Fitting a minibinder to a Rhizobium DUF2384 domain

This site asks a binder to cover greasy side chains while satisfying the polar groups among them. The target, a DUF2384 domain-containing protein from Rhizobium, presents leucine, isoleucine and tryptophan alongside charged residues and exposed backbone. Every structure and binding effect described here is inferred by computation, and none has been observed in an experiment.

Target sequence: MTAAADRLGISRQALHKRAKTGSALALMQGTELVLPLAQWVSTEKSLTWIDGLPKVIKLFKTAGGWSALQFLIEQDPNLGTTPRLALIDGRVDDVVSAAEAYLGIEGEA

Starting binder: MSEEERLKNYIAFAYELQREFGVSPEKIERVIEEATRDFRENGLEAFLWKLETFLLEFLKEEAN

Modelled complex:
């Protein structure tokens, strides 16, 4: 957690708050909170947040953070790429729709 | 998706991060071998923990 916060340029408390509010993806390993690298882009030895990620993460509140991670990094036929790469390309609405289809909630709209 | 197809996706992701982080191909290949063994024994979580533990240590060393 500390190395990630330093590279993001925010406090550990701010990062933890994002994890608690669903603005950051966080997973538990034992008693440790671990933040997957899939949610960031590395540029010039800094980390930056992928735009639109909070919208996607919030859809996975019930399914859990591991399901969100699997979704983000696996090829999605509706997108023609991984959801992570689609978000990086700015295709946020496409990824949200794909997440809803992945979770089986598209009929609730 | 078969277990082997999922593993291929995760290996591709590891190489994606390798390019972003500038890790040498030799180092990432060793981590992938170890993580693949962990995946076959303990599933996706073990793969990703091995991979992310390595990359976070790489980031820490680079910051120094």
């Amino acid at each position: 957690m500390t190395a990630a916060a330093d590279r993001l340029g925010i406090s550990r408390q701010a990062l933890h708050k994002r994890a608690k509010t669903g603005s950051a993806l966080a997973l538990m390993q034992g008693t440790e909170l671990v933040l997957p690298l899939a949610q960031w882009v590395s540029t010039e030895k800094s980390l930056t947040w992928i735009d639109g990620l909070p919208k996607v993460i919030k859809l996975f509140k019930t399914a859990g953070g591991w399901s969100a991670l699997q979704f983000l990094i696996e090829q999605d036929p509706n997108l023609g790429t991984t959801p992570r790469l689609a978000l990086i390309d700015g295709r946020v609405d496409d990824v949200v729709s794909a997440a809803e289809a992945y979770l089986g909630i598209e009929g609730e709209a | 998706m078969s277990e082997e197809e999922r593993l291929k996706n995760y290996i591709a992701f590891a190489y994606e991060l390798q390019r972003e982080f500038g890790v040498s191909p030799e180092k990432i290949e060793r981590v992938i071998e170890e993580a693949t063994r962990d995946f076959r024994e303990n599933g996706l979580e073990a793969f990703l923990w091995k991979l992310e533990t390595f990359l976070l240590e790489f980031l820490k060393e680079e910051a120094n």

The 64-residue binder meets the target mainly with its first and third helices. Each variant is built from, and compared with, the best design so far, called the reference. Residues belong to the binder unless marked as the target's.

Is a variant with aspartate in place of Asn9 and methionine in place of Leu17 predicted to bind better or worse? These first-helix residues touch target Glu74 and Leu37, respectively. Much worse, by prediction, and no reliable pose emerges. Aspartate may be repelled by target Glu74, though the methionine could also contribute.

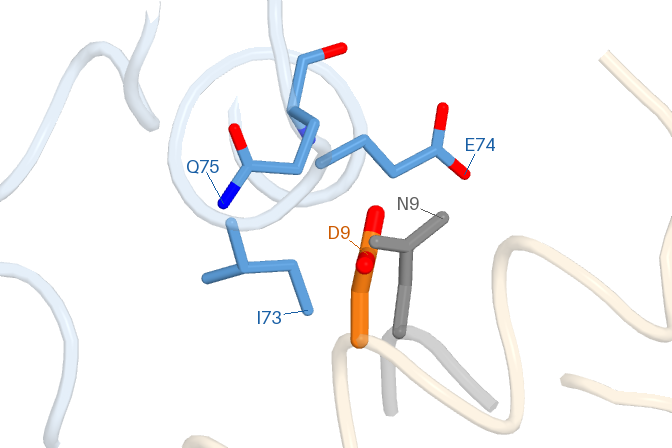
Aspartate in place of Asn9, overlaid on the reference pose near target Glu74 and Gln75, with the old side chain gray, the new one orange and target residues blue. Here and below, any dashes link polar atoms that lie close in one sampled model; the discussion ignores those that don't recur across predictions.

Should we expect improvement from threonine in place of Met1 and aspartate in place of Trp49? Met1 grazes target Glu74, while Trp49, on the third helix, lies against target Leu27, Gln29, Val34 and Trp66. No, expect a steep decline, with the binder's placement uncertain. Trading a broad aromatic ring for a small charge on a largely greasy patch is the likelier cause.

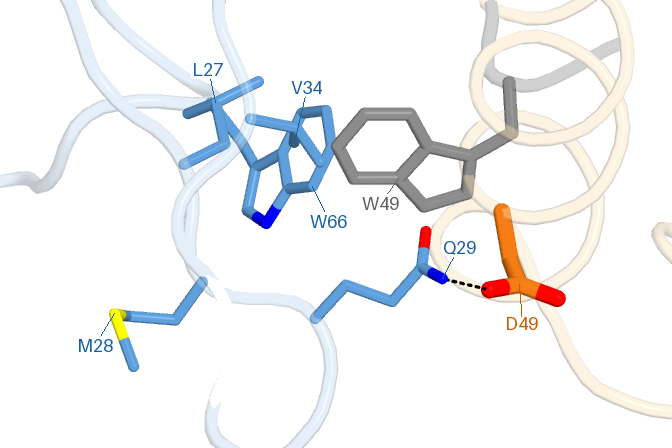
Aspartate in place of Trp49, near target Leu27, Val34 and Trp66.

Do tryptophan in place of Leu17 and proline in place of Leu55 improve or worsen modelled binding? Both leucines rest on target Leu37, from different helices. They worsen predicted binding and leave the pose in doubt. Tryptophan may crowd the space, and proline, lacking a backbone amide hydrogen, may disrupt the third helix.

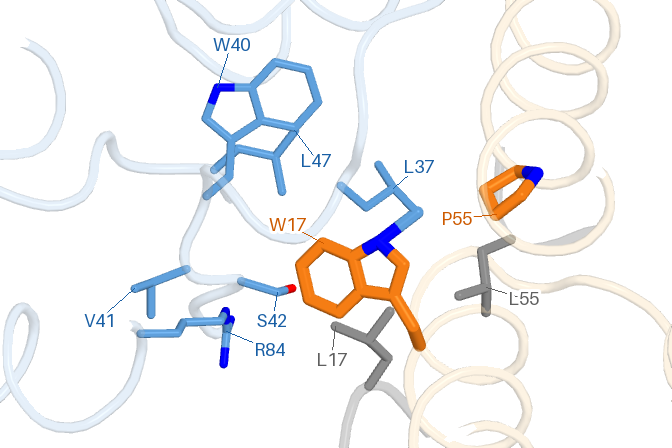
Tryptophan in place of Leu17 and proline in place of Leu55, around target Leu37.

Should lysine in place of Glu52 with aspartate in place of Glu62 be a priority? On the third helix, Glu52 lies against target Pro36 and Leu37 and hydrogen-bonds to the latter's backbone, while Glu62 touches target Lys45. No, predicted binding falls sharply, without a trustworthy pose. Lysine cannot accept a hydrogen bond from a backbone amide, and the shorter aspartate may lose its reach.

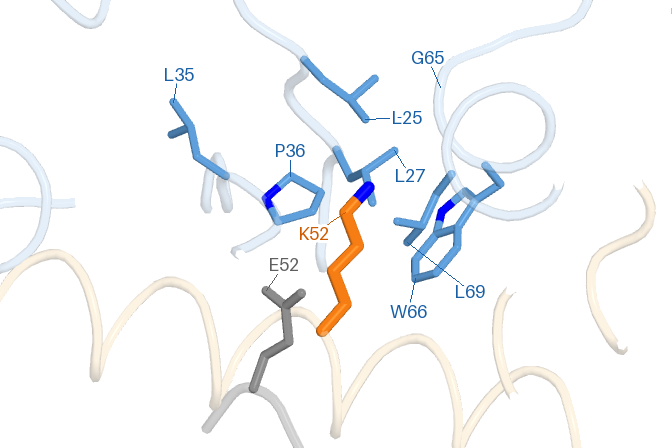
Lysine in place of Glu52, overlaid on the reference pose near target Leu35 and Pro36.

True or false: lysine in place of Glu20 and tyrosine in place of Leu48 weaken predicted binding? Glu20, on the first helix, forms a salt bridge with target Arg84, and Leu48, on the third, nestles against target Trp66 and Leu69. True, the variant is modelled as binding less well, with no convincing pose. Charge repulsion or an oversized ring could each be responsible.

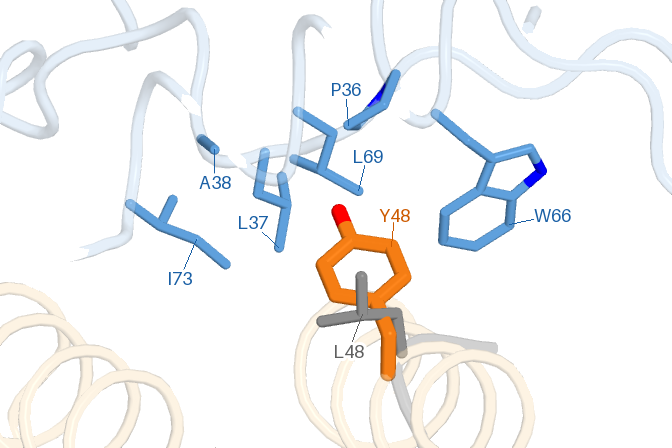
Tyrosine in place of Leu48, near target Trp66, Leu69 and Ile73.

Is glutamine in place of Phe13, with aspartate in place of Glu62, a better or worse variant to order? Phe13, on the first helix, covers target Ala38, Ile73 and Arg84, and Glu62 touches target Lys45. Worse, as predicted binding drops and the pose is unresolved. Glutamine probably replaces the ring's nonpolar surface poorly, but Asp62 may share the blame.

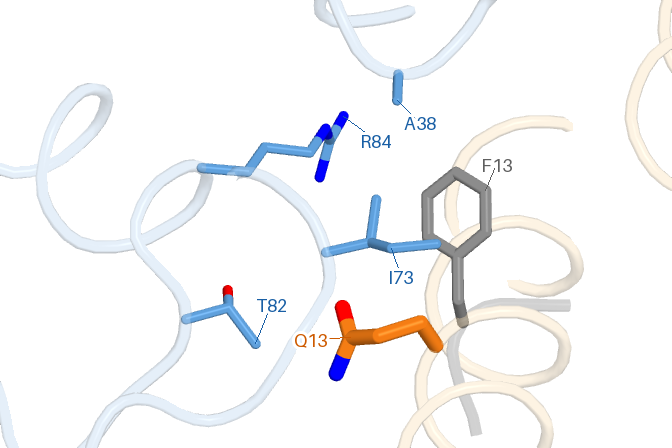
Glutamine in place of Phe13, near target Ala38, Ile73 and Arg84.

Would phenylalanine in place of Tyr10 and aspartate in place of Leu44 help? Tyr10, on the first helix, hydrogen-bonds to target Gln70 and Glu74 and leans on target Ile73, while Leu44, on the third, touches target Gln70. No, expect a decline, with no dependable pose. Phenylalanine lacks the hydrogen-bonding hydroxyl, and aspartate brings a charge that may be hard to accommodate.

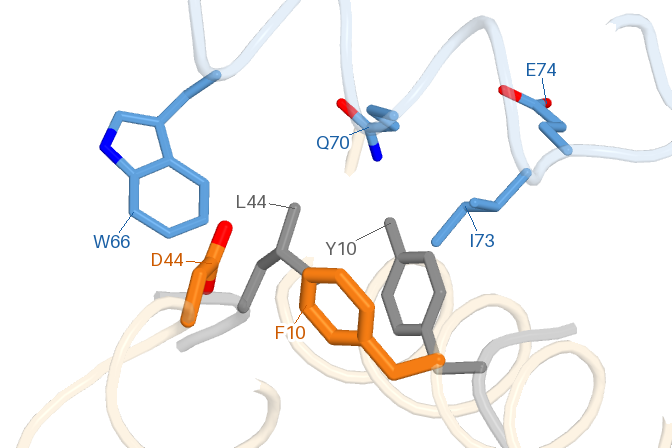
Phenylalanine in place of Tyr10 and aspartate in place of Leu44, near target Gln70 and Glu74.

What do aspartate in place of Glu16 and glutamine in place of Glu52 do to computed binding? Glu16, on the first helix, pairs with target Arg84 and touches target Leu85, while Glu52 bonds to the backbone of target Leu37. They improve it in the prediction, and both enter the reference. Asp16 loses the salt bridge and only brushes target Leu85, but Gln52 bonds to the backbone of both target Leu35 and Leu37. An amide can donate as well as accept hydrogen bonds, which plausibly suits this stretch. Leu59 also gains contact with target Leu47.

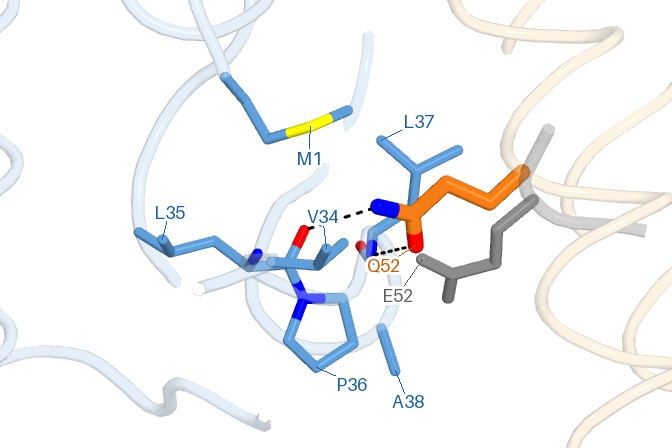
Glutamine in place of Glu52, beside target Leu35, Pro36 and Leu37.

Do glutamate in place of Phe21 and proline in place of Leu44 deserve priority? Phe21, on the first helix, sits against target Leu37 and Ser42, and Leu44 now touches target Trp66 and Gln70. No, computed binding falls heavily, and the binder cannot be placed with confidence. A charge probably sits badly against target Leu37, though this variant cannot separate that from the proline's effect.

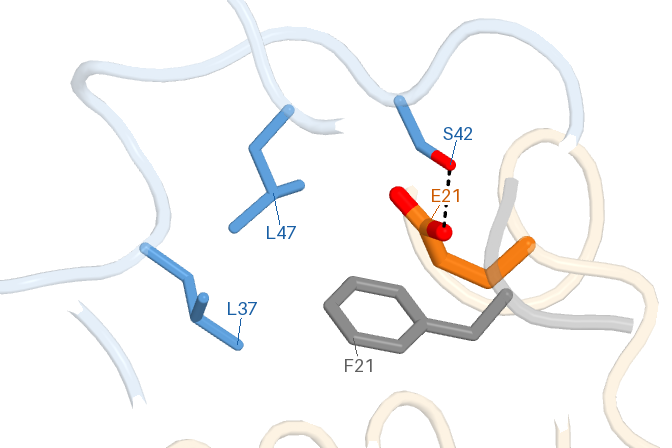
Glutamate in place of Phe21, near target Leu37, Ser42 and Leu47.

True or false: tyrosine in place of Trp49 and valine in place of Gln52 are expected to leave the binder weaker than the reference? Trp49 spans target Leu27, Gln29, Val34 and Trp66, and Gln52 holds the backbone of target Leu35 and Leu37. True, it is predicted to be far weaker, with no credible pose. Tyrosine offers less ring surface, and valine's side chain cannot hydrogen-bond, so either may matter.

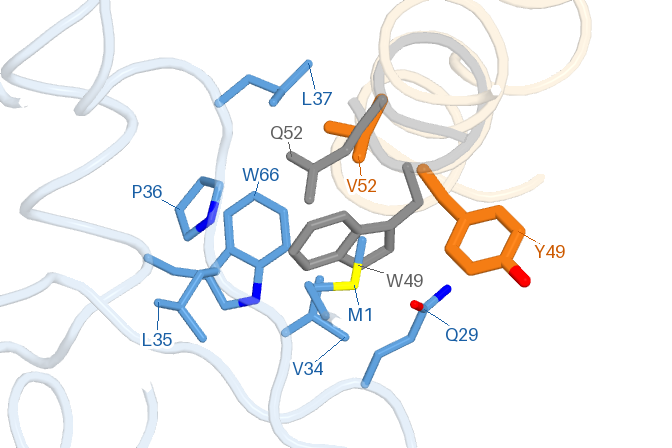
Tyrosine in place of Trp49 and valine in place of Gln52, overlaid on the reference pose near target Val34, Leu37 and Trp66.

With arginine in place of Glu45 and methionine in place of Leu59, is the design predicted to bind better or worse? On the third helix, Glu45 touches and hydrogen-bonds to target Trp66, while Leu59 touches target Arg7 and Leu47 and makes a backbone hydrogen bond to that arginine. Better, by prediction, and both changes are kept. Arg45 lies against target Trp66 without the hydrogen bond, and Met59 keeps its hold on target Arg7 while trading target Leu47 for Ala3. Leu56 leaves target Leu37, but Glu20 bonds to the backbone of target Ser42, Phe21 reaches target Leu47, and Glu62 pairs with target Arg7. The gain may come from this wider settling.

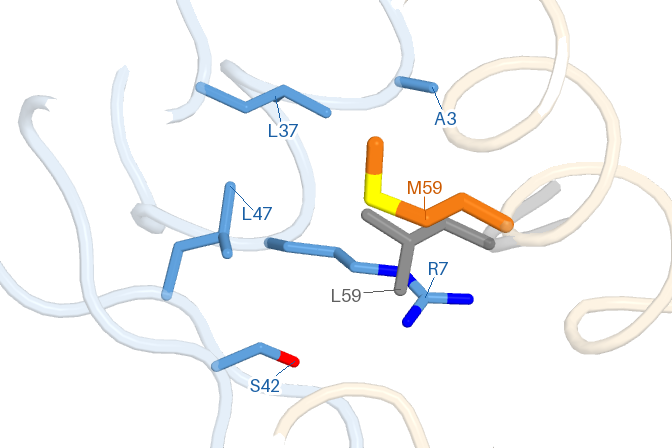
Methionine in place of Leu59, near target Ala3, Arg7 and Leu47.

Should we expect improvement from serine in place of Asn9 and proline in place of Leu44? Asn9 now touches target Glu74 and Gln75 and bonds to the latter's backbone, while Leu44 touches target Gln70. Yes, a large improvement is expected, and this becomes the reference. Ser9 keeps the backbone bond with less bulk, and Pro44 only skims target Gln70. The contacts do not explain the gain. Proline is evidently tolerated here, which points to Glu21 as the likelier culprit in the earlier pairing.

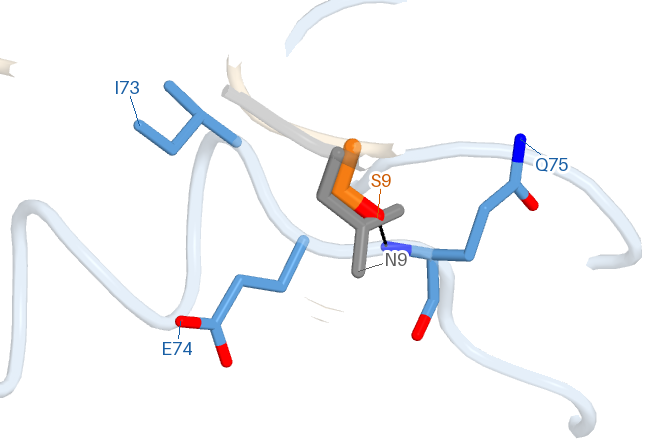
Serine in place of Asn9, beside target Glu74 and Gln75.

Do tyrosine in place of Phe13 and lysine in place of Glu62 help or hurt? Phe13 covers target Ala38, Ile73 and Arg84, while Glu62 pairs with target Arg7 and touches target Lys45. They hurt predicted binding greatly. Tyr13 gains a hydrogen bond to the backbone of target Ala38 but leaves target Arg84, Lys62 hardly reaches target Arg7, and Phe21 loses target Leu47. Swapping a salt bridge for like charges probably outweighs the new bond.

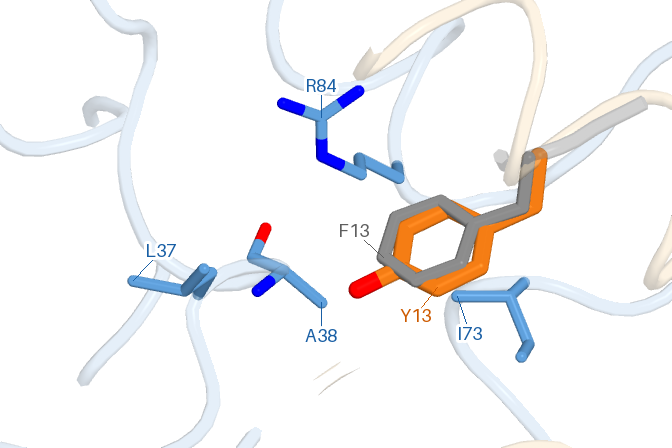
Tyrosine in place of Phe13, near target Ala38, Ile73 and Arg84.

Should methionine in place of Leu48 and isoleucine in place of Met59 be made first? Leu48 fits against target Trp66, Leu69 and Ile73, and Met59 touches target Arg7 and bonds to it through the backbone. No, modelled binding falls a long way. Both replacements keep those contacts, and Ile59 adds target Leu37, so the contacts leave the loss unexplained.

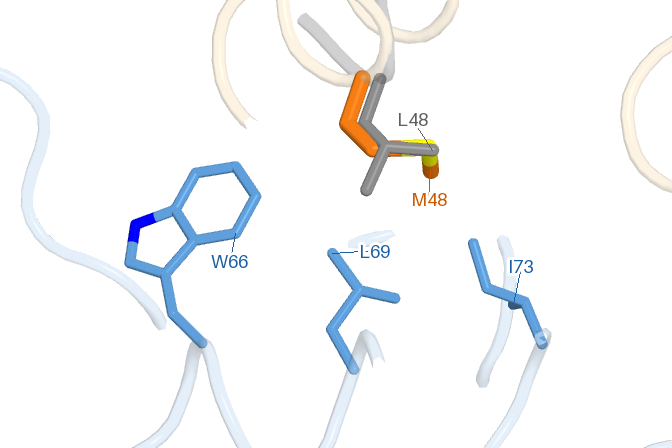
Methionine in place of Leu48, near target Trp66, Leu69 and Ile73.

True or false: phenylalanine in place of both Leu48 and Met59 weakens computed binding? The leucine meets target Trp66, Leu69 and Ile73, and the methionine holds target Arg7. True, predicted binding is much poorer. Phe48 gains target Leu27 and Pro36 but loses target Ile73, while Phe59 adds target Ala3 and Leu47 but loses the backbone bond. Glu62's salt bridge and Glu20's contact with target Val41 also go, suggesting that the rings disturb the fit.

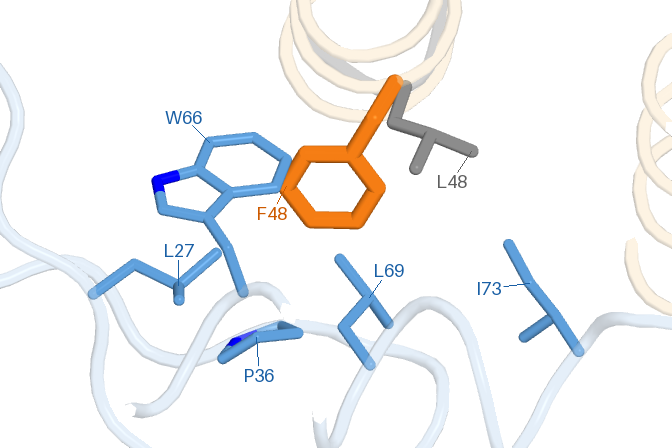
Phenylalanine in place of Leu48, among target Leu27, Pro36, Trp66 and Leu69.

Is alanine in place of Arg45, with methionine in place of Leu48, better or worse to order? Both original residues touch target Trp66, and Leu48 also meets target Leu69 and Ile73. Far worse, the prediction says. The binder shifts, with Ala45 touching target Gln29 and Trp66, and Met48 retaining only target Leu69. Leu17 and Met59 gain contacts, but Ser9 and Tyr10 lose their bonds to target Gln75 and Gln70. Weaker packing around target Trp66 may let the binder slide.

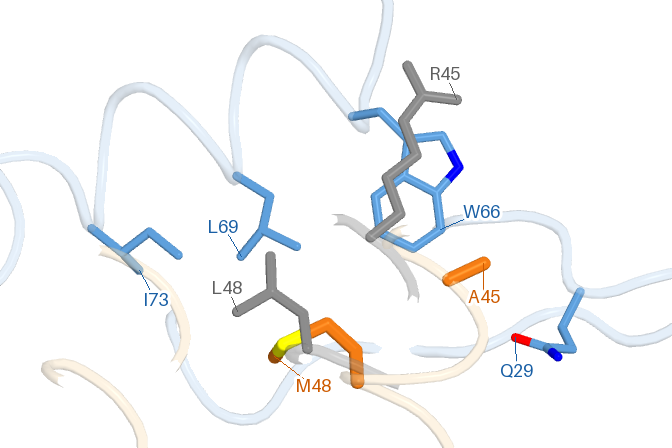
Alanine in place of Arg45 and methionine in place of Leu48, near target Trp66 and Leu69.

Would valine in place of Leu48 and leucine in place of Glu62 improve the binder? Leu48 contacts target Trp66, Leu69 and Ile73, and Glu62 sits by target Lys45, paired with target Arg7. No, expect a large decline. Val48 reaches only target Trp66, Leu62 just brushes the two basic residues, and Phe21 loses target Leu47. An underfilled patch and a missing salt bridge are both plausible causes.

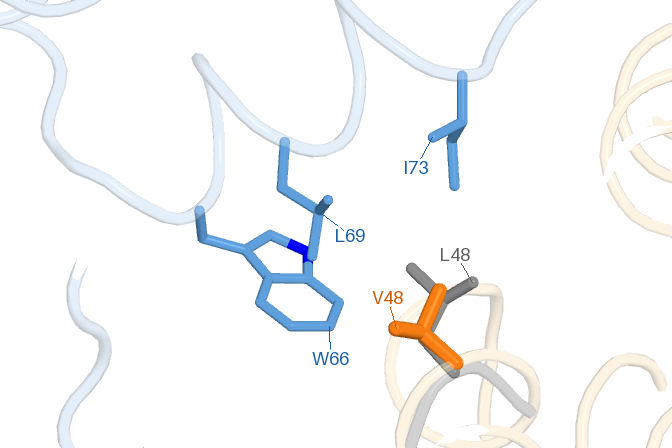
Valine in place of Leu48, near target Trp66, Leu69 and Ile73.

The best design overall carries Ser9, Asp16, Pro44, Arg45, Gln52 and Met59. It is predicted to bind far better than the starting binder, with a confidently modelled interface.

Final binder: MSEEERLKSYIAFAYDLQREFGVSPEKIERVIEEATRDFRENGPRAFLWKLQTFLLEFMKEEAN

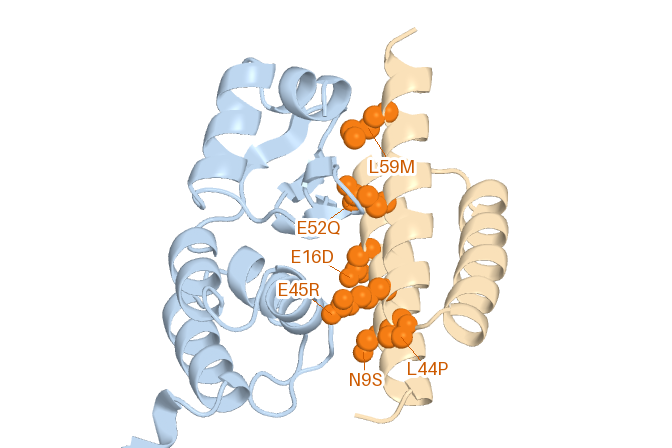
The final complex, with the target pale blue, the binder pale orange and the side chains that differ from the start as orange spheres.

What does this target want from a binder? Changes came in pairs, so preferences at single positions remain inferences. The predictions favor a nonpolar center, with Phe13 over target Ala38 and Ile73, Phe21 and Leu55 on target Leu37, Trp49 across target Val34 and Trp66, and Leu48 against target Trp66, Leu69 and Ile73. Shape appears to matter, since every variant that replaces Leu48 fares worse.

Around that center, they favor an amide at position 52 for the backbone of target Leu35 and Leu37, Tyr10's hydroxyl for target Gln70 and Glu74, and a small serine at 9 for the backbone of target Gln75. Glu20, Glu62 and Arg6 supply opposite charges for target Arg84, Arg7 and Glu74, while Arg45 and Met59 lay long, flexible side chains against target Trp66 and Arg7. They disfavor acids replacing the central aromatics, lysines facing the target's arginines, and proline at 55, although proline is accepted at 44.